# Mutating a nanobody against a HigB family toxin

The target is a bacterial HigB family protein, the toxin of a type II toxin-antitoxin system. The binding site spanned a helix bearing aromatic residues and lysines, a neighbouring β-strand, and a loop near the N-terminus.

Target sequence: MSLPVNNEWETSLKAWYKITKAAKWEHLLDLRQTFPSADSVGTCIVFNIHGNKCRLITRINFKWQLVYTLHVLDHAEYDNGRWKNDCDCD

Starting nanobody: QVQLQESGGGLVQAGGSLRLSCAASGHTSSVSVRGWFRQAPGKEREFVGAIIWLSGITSYADSVKDRFTISRDNAKNTVYLEMNNLKPEDTAVYYCAAGNFVIRGGRLFVDPDYWGQGTQVTVSS

Modelled complex:
Amino acid sequence: MSLPVNNEWETSLKAWYKITKAAKWEHLLDLRQTFPSADSVGTCIVFNIHGNKCRLITRINFKWQLVYTLHVLDHAEYDNGRWKNDCDCD
Amino acid sequence: QVQLQESGGGLVQAGGSLRLSCAASGHTSSVSVRGWFRQAPGKEREFVGAIIWLSGITSYADSVKDRFTISRDNAKNTVYLEMNNLKPEDTAVYYCAAGNFVIRGGRLFVDPDYWGQGTQVTVSS
Repeated sequence: MSLPVNNEWETSLKAWYKITKAAKWEHLLDLRQTFPSADSVGTCIVFNIHGNKCRLITRINFKWQLVYTLHVLDHAEYDNGRWKNDCDCD
Repeated sequence: QVQLQESGGGLVQAGGSLRLSCAASGHTSSVSVRGWFRQAPGKEREFVGAIIWLSGITSYADSVKDRFTISRDNAKNTVYLEMNNLKPEDTAVYYCAAGNFVIRGGRLFVDPDYWGQGTQVTVSS
């Protein structure tokens, strides 16, 4: 990842983190009530941070309430699709 | 590849303070979190604390909360562990770690892909 640290991304990630650590999502539909633009891609869940300028690629175990981050990507890195290799996509 | 280099360990009296540094080099954009673990003789390595690099969000083990502070310097690509009010039970080899973060039970942890060599901290009574 080559994303620079800046105030807008920092604020958006802090907001995401605050919501996510308090969440008790049982499944993707619960999660999408909180983050409507979140989407599943293979085994990954993708969050849009700061108007799609930053994509947070995660894997979530709903049973154990574990959120595991895989990538934090800018738009170009997201569009090239290499991150999908970690998501068991066909 | 990410390389991690710790420094700043040593001998300190109980109640004292010490600051550890961990400079990172290589492809550091491949990791999103950095943190500290420690291992006392005869014990398993344990989590001390972590920082999400882009956001500055920190989390700490209960045993060091309010005594230890993690900070970052992006320009030097370095994470710090400031340890205050040190106790003999803080004696351990301290390891810098980097990887992806995990949220579990409302807390932030490191899932380490990379480790430093460790630096000894000895707290005398």

Residues are numbered sequentially along each chain, not by an antibody scheme. Every structure and binding outcome here came from prediction rather than measurement.

## CDR2 and CDR3 along the helix

The first variant, I52Y, was predicted to bind far more weakly than the starting design, which was the initial running best. In CDR2, Ile52 had only grazed the target's Tyr17. With tyrosine there, the nanobody could not be placed reliably, so crowding by the larger ring is only a possible explanation.

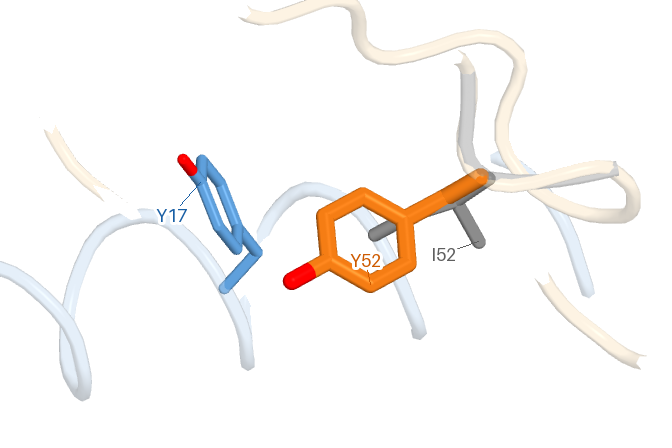
I52Y laid onto the earlier design's pose near target Tyr17, with the old side chain in gray, the new one in orange and the target in blue. Dashes in these pictures mark polar contacts in a single prediction; a bond that most other predictions lack is treated as absent in the text.

As a variant of the running best, G106Y in CDR3 was a far weaker predicted binder. Gly106 had sat just within reach of the target's Tyr17 and Lys21, and the mutant gave no trustworthy complex. The loop may have needed glycine's small size or flexibility.

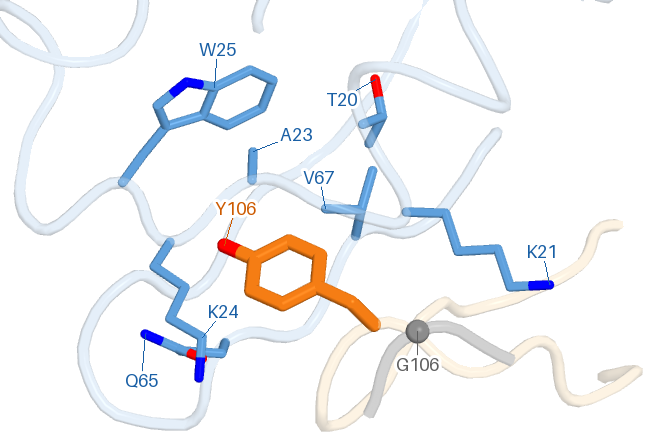
G106Y with target residues including Thr20, Lys21, Trp25 and Gln65.

For I57Y in CDR2, the computed verdict was severely impaired binding. Ile57 had rested against Lys14 and Tyr17 on the target helix. The new binding geometry was uncertain, but a long aromatic side chain plausibly did not fit where the compact isoleucine had.

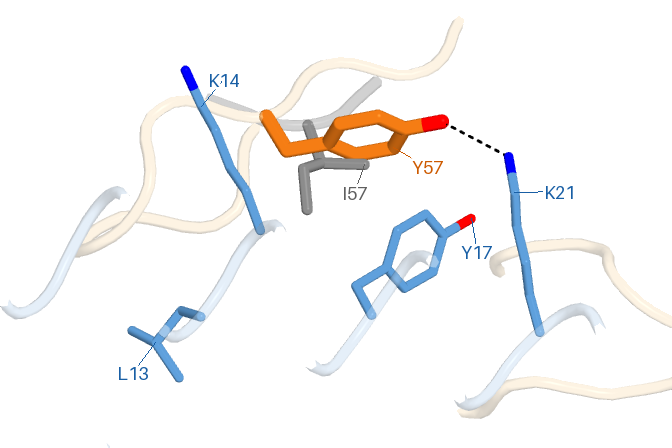
I57Y with target Leu13, Lys14, Tyr17 and Lys21.

Next came F101K in CDR3, predicted to bind much more weakly than the running best. Phe101 had lain against the target's Trp16 and Thr69, while its backbone hydrogen-bonded to Thr69. Lysine left no dependable pose, probably because a flexible, charged chain was a poor substitute for a ring beside tryptophan.

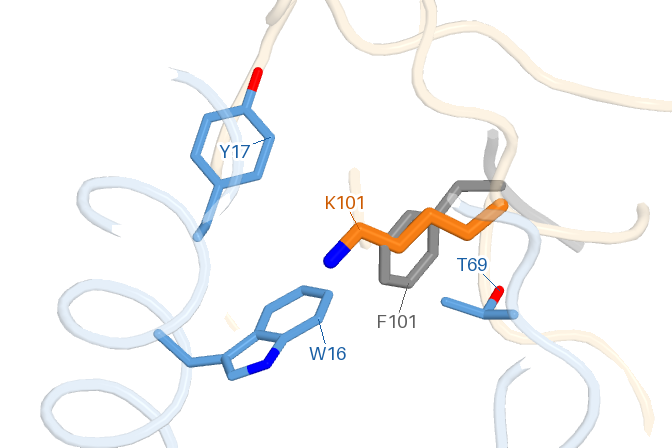
F101K laid onto the earlier design's pose, with target Trp16 and Thr69.

## The tip of CDR2

S55A was a stronger predicted binder of the target and became the running best. Both serine and alanine touched the target's Leu13, so shedding a hydroxyl may have suited that greasy neighbour. The gain came even though the binder's Asn100 lost its hydrogen bond to the backbone of target Thr69 and its contact with Leu70.

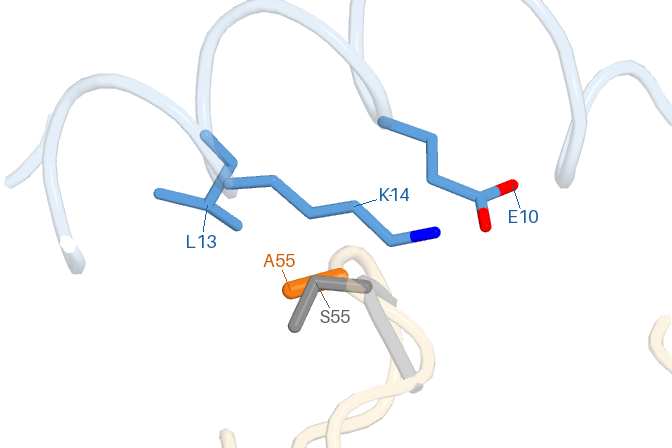
S55A with target Glu10, Leu13 and Lys14.

The verdict on L54N was a large drop in predicted binding. Leu54 had nestled among the target's Trp9, Leu13 and Val72, of which asparagine kept only Val72. The pose shifted, and the binder's Ile52 came away from target Tyr17. A polar amide apparently could not anchor the loop on this hydrophobic patch.

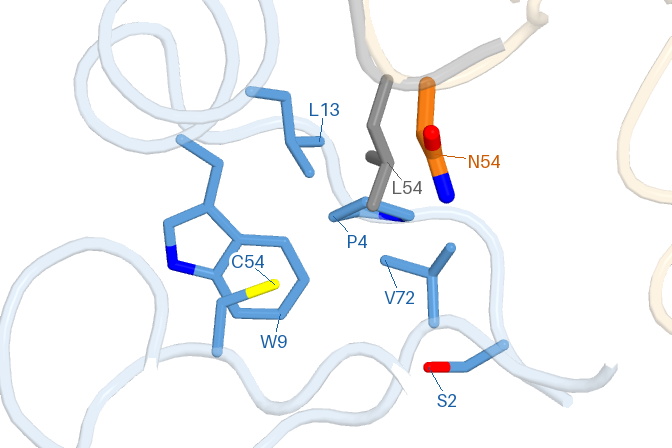
L54N with target residues including Trp9, Leu13 and Val72.

## CDR3 between helix and strand

With I103M, the nanobody was predicted to bind more weakly than the running best. Like isoleucine, methionine contacted the target's Trp16, Tyr17, Thr20 and Lys21 and made a backbone hydrogen bond with Val67. The contacts therefore did not explain the loss, although the stiffer, branched isoleucine may have fitted more snugly.

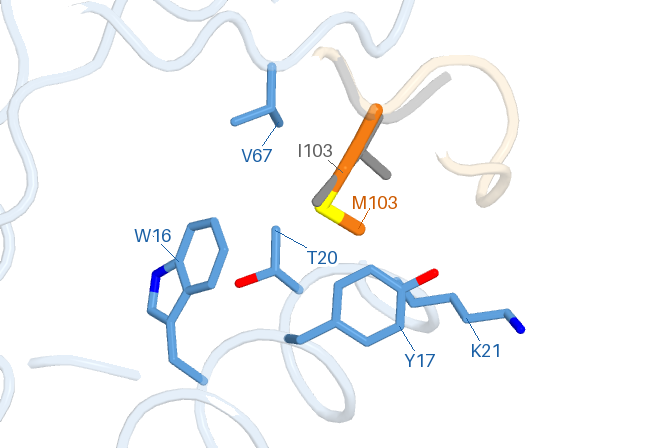
I103M with target Trp16, Tyr17, Thr20, Lys21 and Val67.

N100R made a stronger binder in the prediction and was carried forward alongside S55A. Asn100 had been left leaning on the target's Thr69, whereas arginine lay against Tyr68 and Leu70 and hydrogen-bonded to Tyr68. Its length probably helped, providing a hydrocarbon stretch to cover the strand as well as a polar tip.

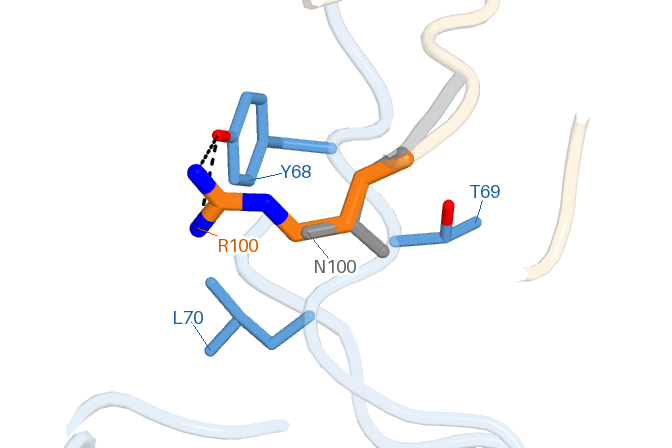
N100R with target Tyr68, Thr69 and Leu70.

For G106L, the computed verdict was impaired binding. Leucine pressed against the target's Lys21, which glycine had only brushed. Elsewhere, the binder's Arg104 gained contact with target Leu66, while its Leu54 lost target Trp9. Taken with G106Y, this suggested that a bulky side chain here cost more than its added contact was worth.

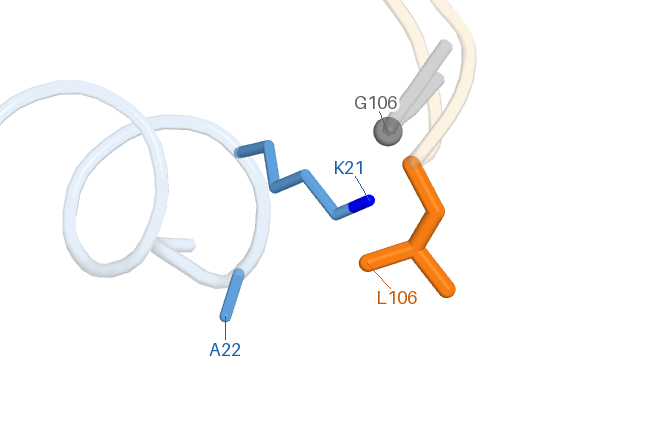
G106L with target Lys21 and Ala22.

The R104L variant was predicted to bind about as strongly as the running best and was not kept. Arg104 had skimmed the target's Trp64, Gln65 and Leu66, and leucine settled onto Leu66. The binder's Ser29 and Arg100 also picked up target Ser2 and Thr69, respectively, yet the added contacts brought no clear benefit.

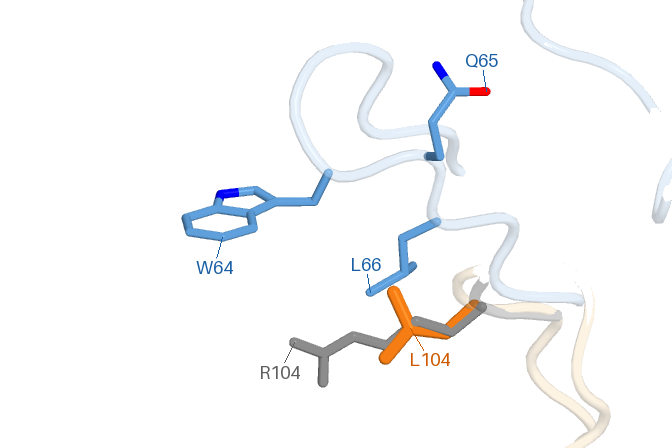
R104L with target Trp64, Gln65 and Leu66.

As a variant of the running best, V102I was about equally effective in the model, so valine stayed. Either side chain lay across the target's Leu66 and Tyr68, suggesting room for the extra carbon but no need for it. The binder's Arg100 lost its hydrogen bond to Tyr68 without an evident penalty, so that bond alone probably did not account for arginine's advantage.

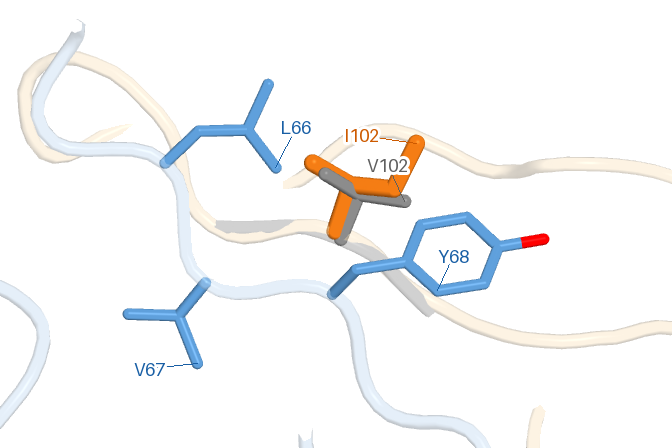
V102I with target Leu66, Val67 and Tyr68.

The verdict for F101I was greatly impaired predicted binding. Isoleucine still touched the target's Thr69 and paired with its backbone, but no longer reached Trp16. The binder's Arg100 and Asp111 also lost their hydrogen bonds to target Tyr68. Together with F101K, this implied that the position needed the reach and flat face of a ring, beyond simply being hydrophobic.

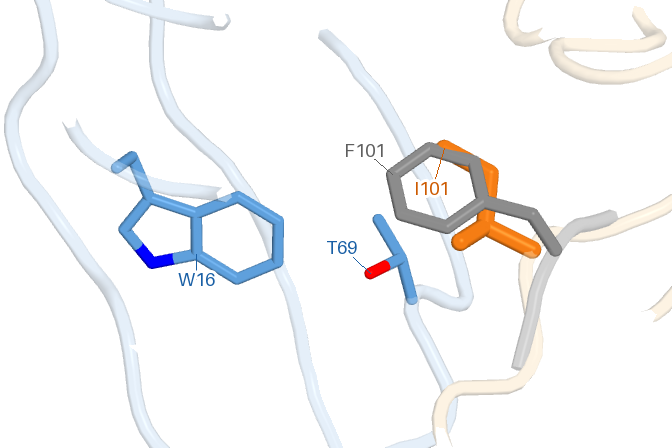
F101I with target Trp16 and Thr69.

With G105E, the nanobody was expected to bind about as well as the running best, and the mutation was left behind. Gly105 had hardly met the target's Gln65, whereas glutamate formed a backbone-to-backbone hydrogen bond with it. The binder's Ser29 gained target Ser2 while its Leu54 lost target Trp9, so the changes may have cancelled out.

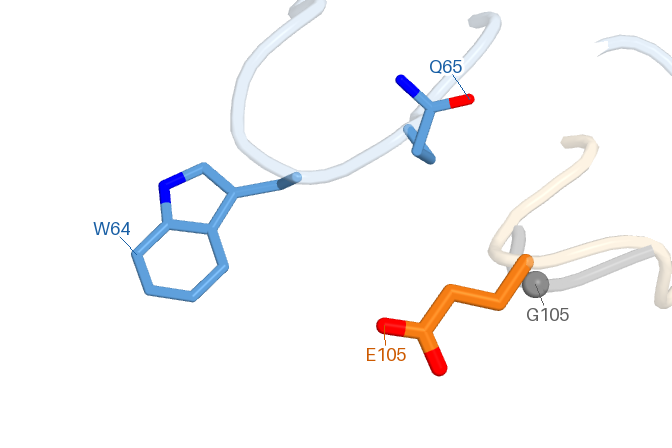
G105E with target Trp64 and Gln65.

I103T was a far weaker predicted binder of the target. Threonine preserved the backbone hydrogen bond with target Val67 and the contact with Lys21, but gave up Trp16, Tyr17 and Thr20. It is branched like isoleucine, though shorter and polar. Since methionine had done less harm, hydrophobic bulk seemed to matter most here, with shape refining the fit.

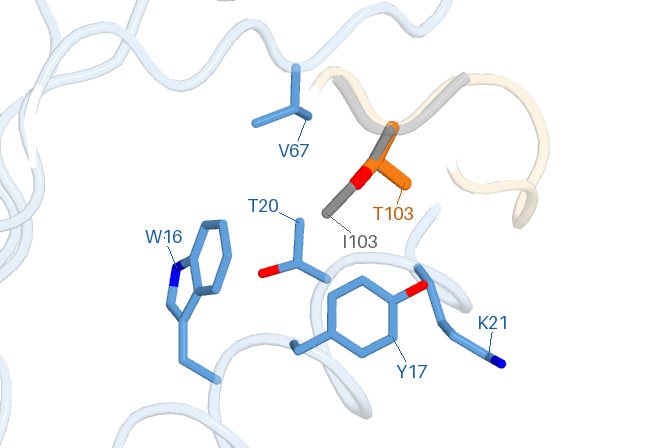
I103T with target Trp16, Tyr17, Thr20, Lys21 and Val67.

## CDR2 and neighbouring CDR1

For L54R, the computed verdict was a large loss of binding. In the running best, Leu54 had contacted the target's Trp9 and Leu13. Arginine kept Trp9 and added a hydrogen bond to the backbone of Val72, but lost Leu13, as asparagine had. A polar interaction apparently could not make up for poorer coverage of this nonpolar surface.

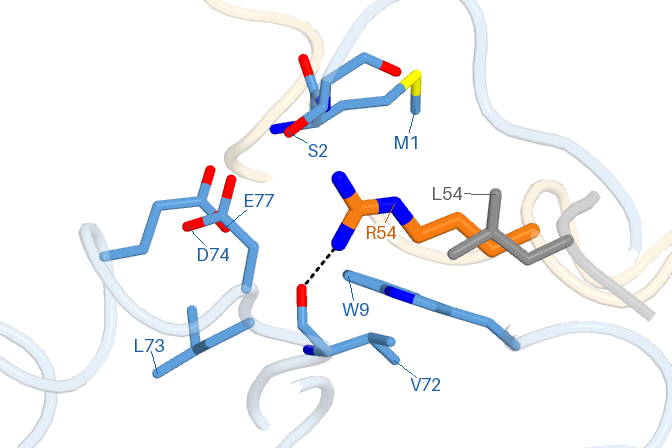
L54R with target residues including Trp9, Val72, Asp74 and Glu77.

The V33A variant, in CDR1, was predicted to bind more strongly than the running best and replaced it. Neither valine nor alanine made a lasting contact with the target, and the binder's Ile52 lost its contact with target Tyr17. The contacts did not explain the gain, though a smaller residue might have let the nearby loops settle differently.

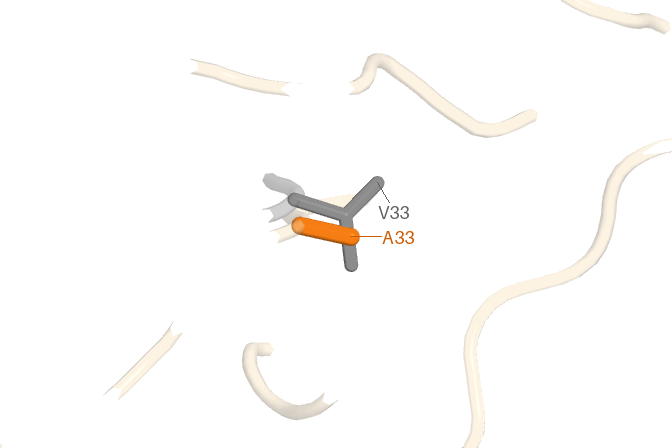
V33A, with no target residue close enough to be drawn.

## The interface as a whole

The best design overall combined V33A, S55A and N100R. It was predicted to bind far more strongly than the starting nanobody, and its interface was modelled with confidence.

Final nanobody: QVQLQESGGGLVQAGGSLRLSCAASGHTSSVSARGWFRQAPGKEREFVGAIIWLAGITSYADSVKDRFTISRDNAKNTVYLEMNNLKPEDTAVYYCAAGRFVIRGGRLFVDPDYWGQGTQVTVSS

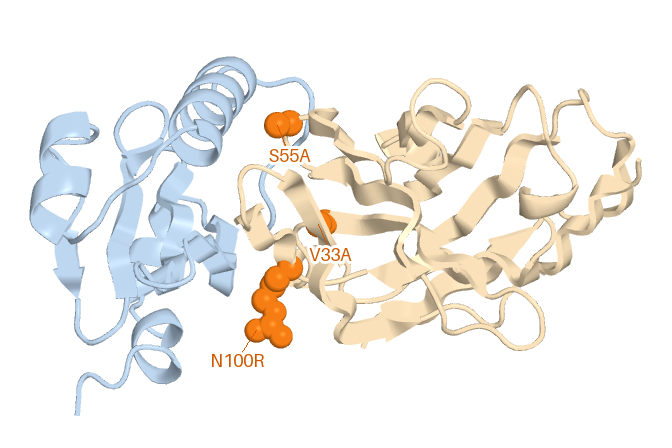
The whole final complex, with the target in pale blue, the binder in pale orange and the side chains that differ from the start as orange spheres.

The predictions favored a binder whose CDR3 paired its backbone with the target strand at Val67 and Thr69 while laying hydrophobic side chains on the helix. That called for an aromatic Phe101 against target Trp16 and a branched, nonpolar Ile103 against Trp16, Tyr17 and Lys21. A long Arg100 suited the strand surface around target Tyr68, which the binder's Val102 and Asp111 also contacted.

In CDR2, the predictions favored aliphatic residues: Leu54 on the target's Trp9 and Leu13, a small Ala55 beside it, and Ile57 on target Lys14 and Tyr17. Alanine was also preferred to valine at binder position 33, off the contact surface. A salt bridge from framework Arg72 to target Glu10 appeared in both the starting and final designs, but was never tested.

The changes to avoid, by these predictions, were polar or charged residues at binder positions 54, 101 and 103, loss of the ring at 101, tyrosine at 52 or 57, and bulk in place of Gly106. Positions 102, 104 and 105 each tolerated the mutation tried, but extra contact there did not by itself improve predicted binding.